Interviewer: A lone aromatic residue, a phenylalanine, stands out in this largely helical site on a flagellar basal-body/hook protein C-terminal domain-containing protein from Spartinivicinus.

The target sequence is: MQVNSAFGAGLAGIQRGMQGLQASAETIAEANARDSFSMNKITEAIVDLKVNKHTVEASAKVIKAADENMGTLIDTLA

The 76-residue starting minibinder is: MISRRFRRLSRRERREIIRELLRLVEKLLKRVDDLIDAAEDFVDVSDDEEEKAKKYAKKVFEAIKEVFEEIRELIA

Backbone model:
């Protein structure tokens, strides 16, 4: 039994967005305030956090919509 | 692929797993907002905010782990 394509797309979007969030968090966790190149990387990481936050948020809304129709979705899968 | 656990569950139990996933994603997004704020402060103030930004980066790592484990319930 497979989840439908909308639900699968939402899961994939969350996973991909989380990979980006993780990369940005790593950049920030390794930053050194005394290093101007490190501070440039943090500025880029902030932009990436915002972009990937929106990706995860949008993907979660897809899953939430599918869940709100879950009775129909689960009946179709069964 | 559908997990053995997911196939065994009732319709209501499956929806509860999905709703827990969504709750954990919401928690992750709040941790990301905190990290963005802390990282912006780090850029603006530098030395004084470094540890705060690193603290919130760790919280994002932990929230990502929680979401990933919940996704494994759906597909593993």
């Amino acid at each position: 039994m497979q989840v439908n394509s909308a639900f699968g797309a939402g899961l994939a979007g969350i996973q991909r967005g989380m990979q980006g969030l993780q990369a940005s968090a790593e950049t920030i966790a390794e930053a050194n305030a005394r290093d101007s190149f490190s501070m440039n990387k943090i500025t880029e990481a902030i932009v990436d956090l915002k972009v990937n936050k929106h990706t995860v948020e949008a993907s979660a809304k897809v899953i939430k919509a599918a869940d709100e129709n879950m009775g129909t979705l689960i009946d179709t899968l069964a | 692929m559908i997990s053995r656990r997911f196939r065994r569950l009732s319709r209501r139990e499956r929806r509860e797993i999905i709703r827990e996933l969504l709750r954990l994603v919401e928690k992750l997004l709040k941790r990301v907002d905190d990290l963005i704020d802390a990282a912006e402060d780090f850029v603006d103030v530098s030395d004084d905010e470094e540890e705060k930004a690193k603290k919130y980066a760790k919280k994002v790592f932990e929230a990502i782990k929680e979401v990933f484990e919940e996704i494994r319930e759906l597909i593993a």

What are we judging its mutations on?

Designer: Every structure, and every verdict on whether binding rises, falls or holds, is computed rather than measured. Each step mutates the binder, starting from the best design so far.

Interviewer: Does Arg15Ile/Leu29Arg/Asp33Ala/Phe42Arg hurt binding?

Designer: Yes, badly, in the prediction, and no reliable pose emerges. On the binder's second helix, Leu29 and Phe42 originally cover largely nonpolar target surfaces, and Asp33 pairs with target Lys53. Putting charges on those surfaces while removing a salt bridge is probably costly.

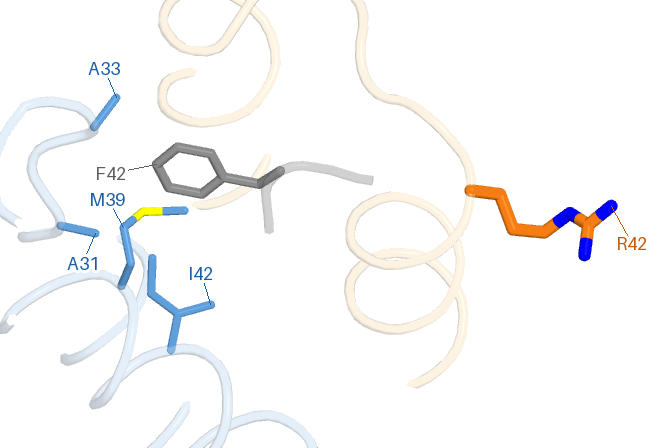
Phe42Arg overlaid on the earlier pose by target Ala31, Ala33, Met39 and Ile42, with the old side chain gray, the new orange and the target blue. Throughout, dashed lines are the polar contacts of just the one model drawn; the description keeps to bonds found in a majority of the models.

Interviewer: Does Ile2Ser/Val32Pro/Phe42Tyr/Lys54Gln reduce affinity?

Designer: Yes, predicted affinity drops sharply, again without a trustworthy pose. Binder Val32 sits against target Leu21, Leu49 and Lys53, and proline there could distort the second helix, though the other mutations may contribute.

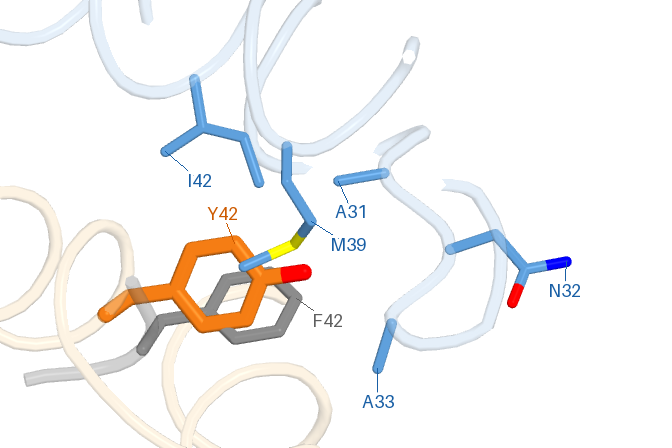
Phe42Tyr overlaid on the earlier pose near target Ala31, Ala33, Met39 and Ile42.

Interviewer: How does Ala39Phe/Phe61Ala alter the interaction?

Designer: The modelled interaction is greatly diminished. Binder position 39 trades target Ile28 for Ile42, perhaps because a ring cannot fit where alanine does. On the third helix, shrinking Phe61 gives up target Gln22 and Glu26, leaving only Ala25.

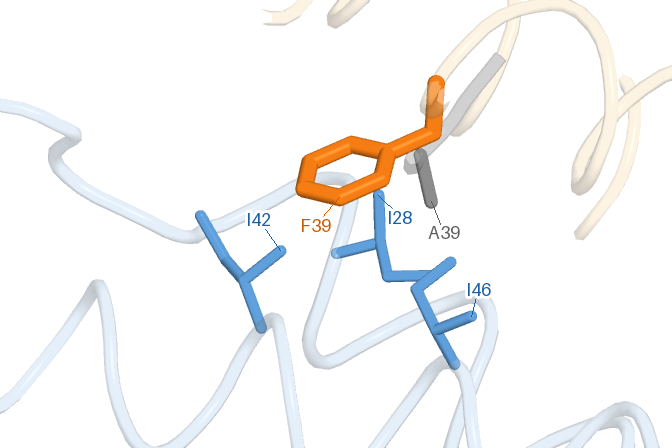
Ala39Phe beside target Ile28, Ile42 and Ile46.

Interviewer: After Leu22Gln/Asp33Ser, is binding more or less avid?

Designer: Less avid, the prediction suggests. The binder's leucine nestles against target Ala60, Ile63 and Lys64, whereas glutamine offers just a hydrogen bond to Ala60's backbone. Serine cannot keep the salt bridge to target Lys53.

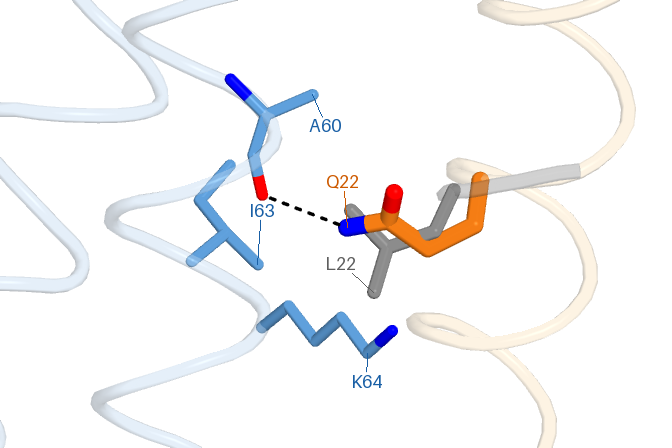
Leu22Gln near target Ala60, Ile63 and Lys64.

Interviewer: If Ile2Val/Val67Ala were made, would binding suffer?

Designer: Yes, it is expected to suffer heavily. Alanine hardly reaches target Met18, which binder Val67 covers, and Val2 only grazes target Phe7. Packing slips elsewhere too, but these small changes don't readily explain so large a drop.

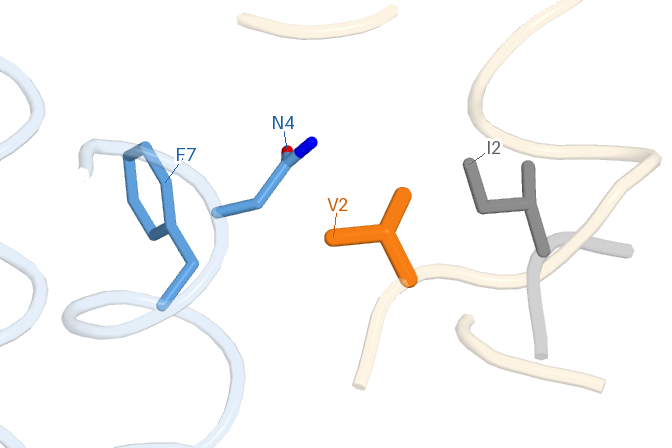
Ile2Val near target Asn4 and Phe7, with the old binder overlaid on the new pose.

Interviewer: Does Arg19Glu/Leu28Val/Asp47Glu/Val67Ile hurt?

Designer: Yes, predicted binding weakens. Binder positions 28 and 67 both lose target Met18, and 28 also loses target Leu21. With both a smaller and a larger residue at 67 losing contact, shape may matter more than bulk.

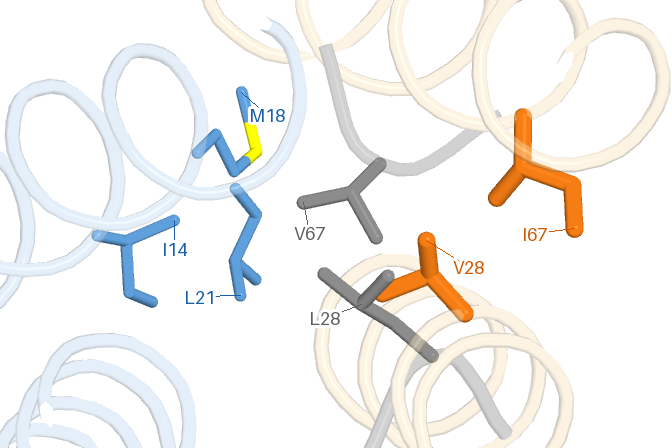
Leu28Val and Val67Ile near target Ile14, Met18 and Leu21.

Interviewer: Does Ile18Phe/Ile75Thr lower affinity?

Designer: No, computed affinity stays about the same. The new ring keeps target Phe7 and exchanges Asp67 for Ile74 and Leu77, while binder position 75 skims target Leu11 either way. The starting design remains the best design so far.

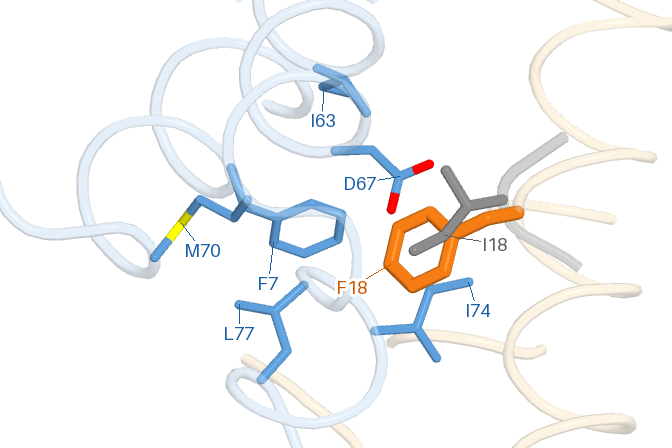
Ile18Phe among target Phe7, Asp67, Ile74 and Leu77.

Interviewer: What does Arg14Gln/Ile18Ser/Val43Leu/Ile64Val do to the interaction?

Designer: It enhances it, as modelled, and all four mutations carry forward. Ending the second helix, the longer Leu43 adds target Met39 to its contact with Ile42, and binder Phe42 gains a backbone hydrogen bond to target Arg34. That may outweigh the packing lost at binder positions 18 and 64, but no mutation is tested alone.

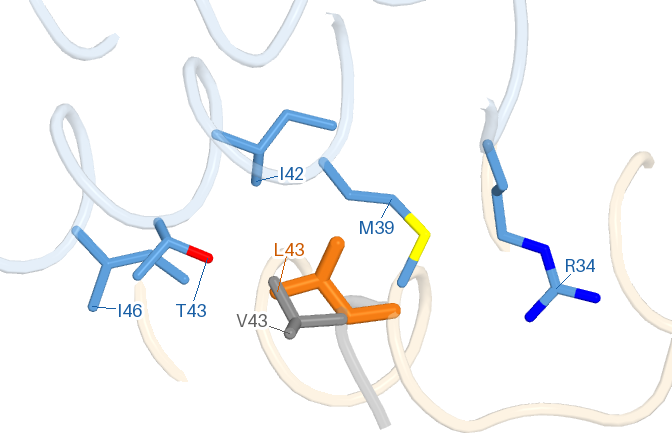
Val43Leu near target Arg34, Met39 and Ile42.

Interviewer: With Ile2Tyr/Ala39Ile, is binding tighter or looser?

Designer: Much looser, the prediction says, although binder Tyr2 gains a hydrogen bond to target Gln15. Binder Ile39 still touches target Ile28 and Ile46, but its neighbors Val32, Leu35 and Phe42 each lose a contact. As with phenylalanine, extra bulk there may prop the helix away.

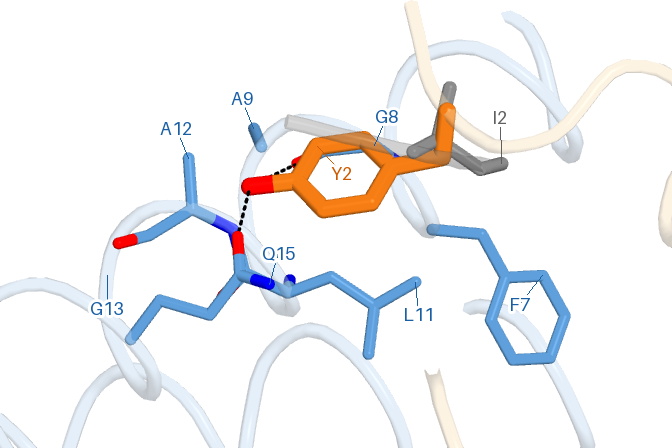
Ile2Tyr near target Gly8, Leu11 and Gln15.

Interviewer: Would binding suffer with Phe6Tyr/Arg11Leu?

Designer: No, it is predicted to hold steady, so neither is kept. Either ring at binder position 6 meets target Phe7. The leucine keeps target Leu73 and adds Ile74, without evident benefit.

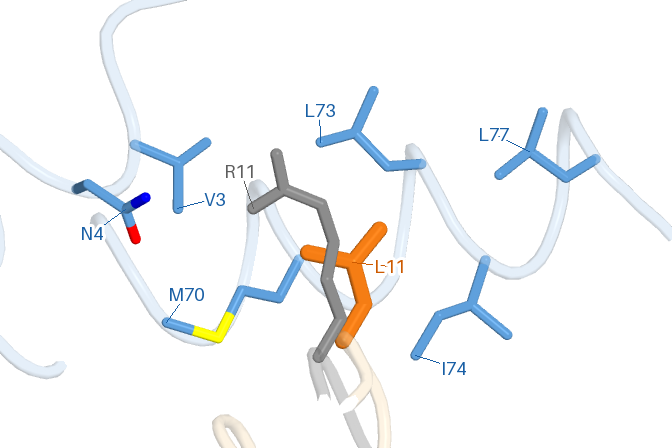
Arg11Leu near target Met70, Leu73 and Ile74.

Interviewer: Does Glu40Thr/Phe42Thr harm binding?

Designer: Yes, modelled binding declines. Binder Glu40's salt bridge to target Lys50 disappears, as does Phe42's hold on target Arg34 and most of its contact with Ile42. Threonine is probably too short for either job.

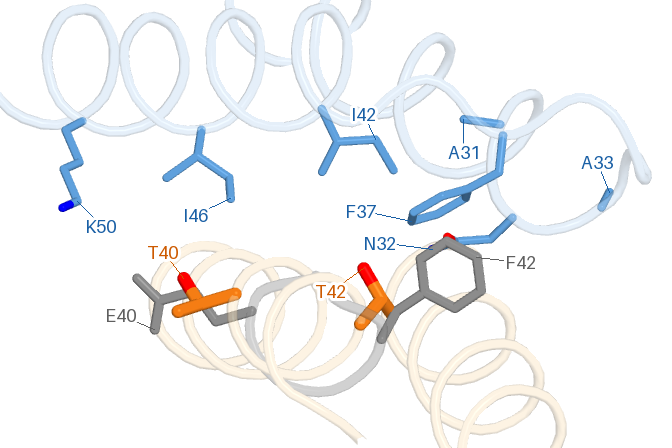
Phe42Thr and Glu40Thr near target Ile42, Ile46 and Lys50.

Interviewer: Does Ile2Leu/Asp44Ala/Phe68Leu/Ile75Asn reduce affinity?

Designer: Yes, expected affinity falls. In the best design so far, Phe68 covers target Met18, Leu21 and Gln22, while leucine lies further along, by Gln22, Ala25 and Glu26. Binder position 75 also leaves target Leu11 and Gln15, suggesting that the third helix slips.

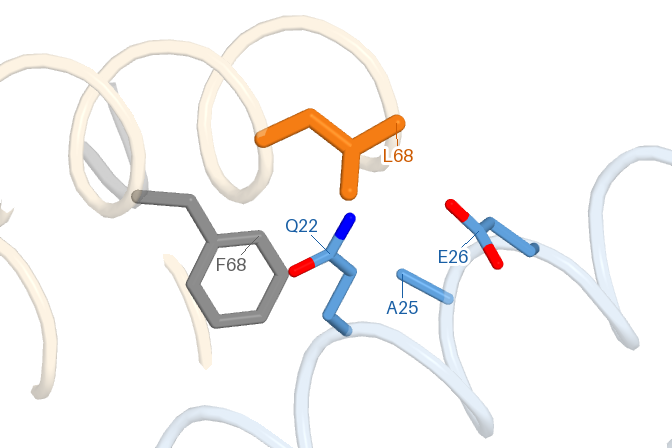
Phe68Leu by target Gln22, Ala25 and Glu26, with the old binder overlaid on the new pose.

Interviewer: How does Ser3Leu/Ala57Gln change the interaction?

Designer: The predicted interaction strengthens, and both mutations carry forward. On the first helix, leucine gives a previously idle position a nonpolar contact with target Phe7 and Gly8. On the third, glutamine rests against target Ile28, which alanine scarcely reaches, and hydrogen-bonds to its backbone. Either or both could be responsible.

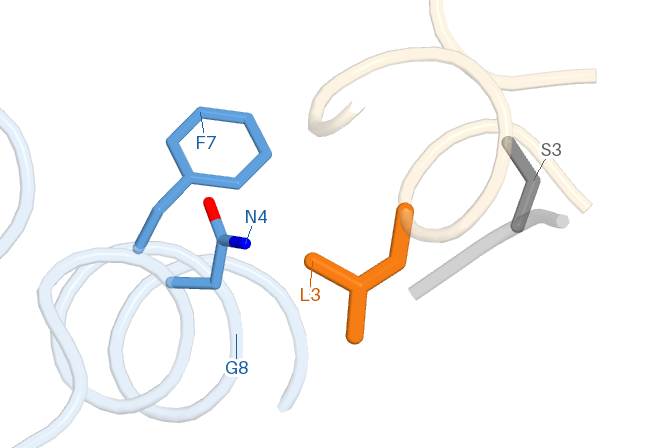
Ser3Leu near target Asn4, Phe7 and Gly8.

Interviewer: After Phe61Glu/Phe68Arg, is binding more or less avid?

Designer: Far less avid, as computed. Binder Arg68 forms a salt bridge with target Glu26, but that apparently cannot replace two rings covering the target helix from Met18 to Ala29.

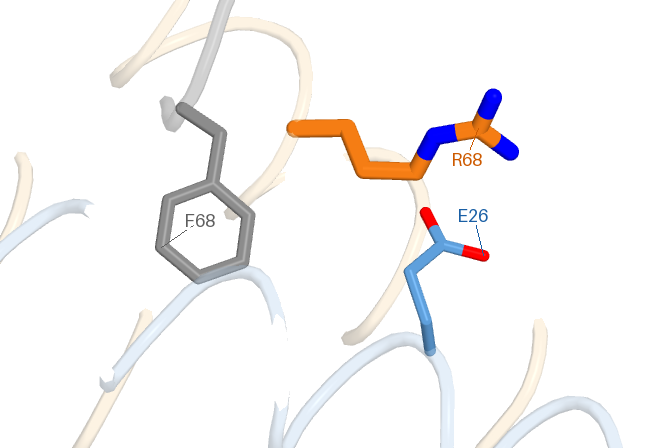
Phe68Arg beside target Glu26, with the old binder overlaid on the new pose.

Interviewer: If Arg15Asn/Glu50Lys/Phe61Asp/Ile75Val were made, would binding suffer?

Designer: Yes, severely in the prediction, and the pose moves. Binder Arg15 and Glu50 lose their salt bridges to target Asp67 and Arg34, and the new lysine may repel that arginine. Aspartate also gives up Phe61's packing.

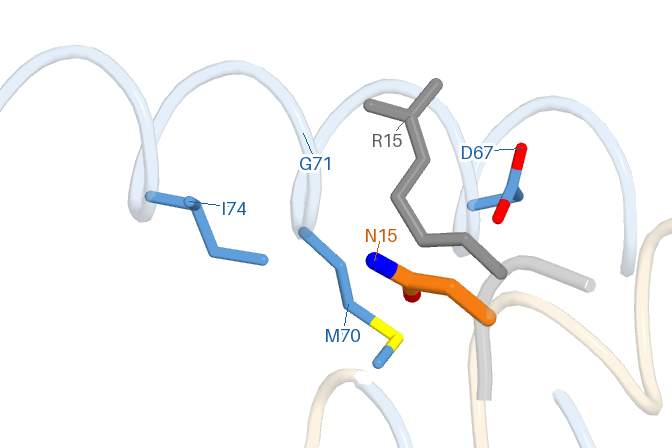
Arg15Asn near target Asp67, Met70 and Ile74.

Interviewer: Does Arg15Leu/Leu22Asp/Val25Phe/Glu40Asp hurt binding?

Designer: Yes, predicted binding falls steeply. Binder Asp22 pairs with target Lys64 but loses leucine's packing, and the salt bridges to target Asp67 and Lys50 vanish. Binder Phe25 reaches beyond target Ile14 to Ala60 and Ile63, seemingly without compensating.

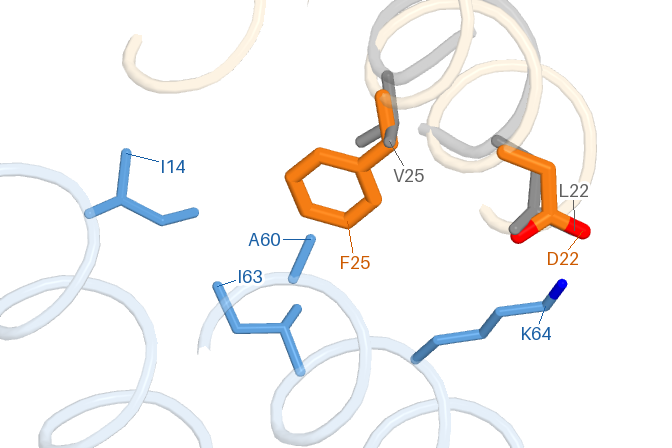
Val25Phe and Leu22Asp near target Ile14, Ala60, Ile63 and Lys64, with the old binder overlaid on the new pose.

Interviewer: Which design comes out best overall?

Designer: The one carrying Ser3Leu/Arg14Gln/Ile18Ser/Val43Leu/Ala57Gln/Ile64Val, which has a confidently modelled interface and is predicted to bind better than the start.

Its sequence is: MILRRFRRLSRREQREISRELLRLVEKLLKRVDDLIDAAEDFLDVSDDEEEKAKKYQKKVFEAVKEVFEEIRELIA

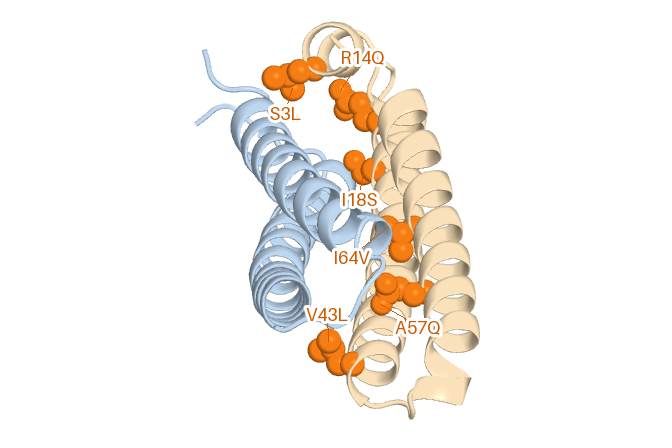
The final complex, with the target pale blue, the binder pale orange and side chains that differ from the start as orange spheres.

Interviewer: What does this target want from a binder?

Designer: The predictions favor a long nonpolar face, though grouped mutations make each position's role an inference. On the binder, that means Leu22, Leu29, Val32 and Leu43, a small Ala39, and phenylalanines at 42, 61 and 68. They also favor Leu3 against target Phe7, together with Gln57 reaching the backbone of target Ile28.

Around that face, they favor complementary charges: binder Arg15, Asp33, Glu40 and Glu50 opposite target Asp67, Lys53, Lys50 and Arg34. They disfavor bulk at binder position 39, proline within the second helix, and trading nonpolar packing for a polar or charged side chain, even one that makes a new hydrogen bond or salt bridge.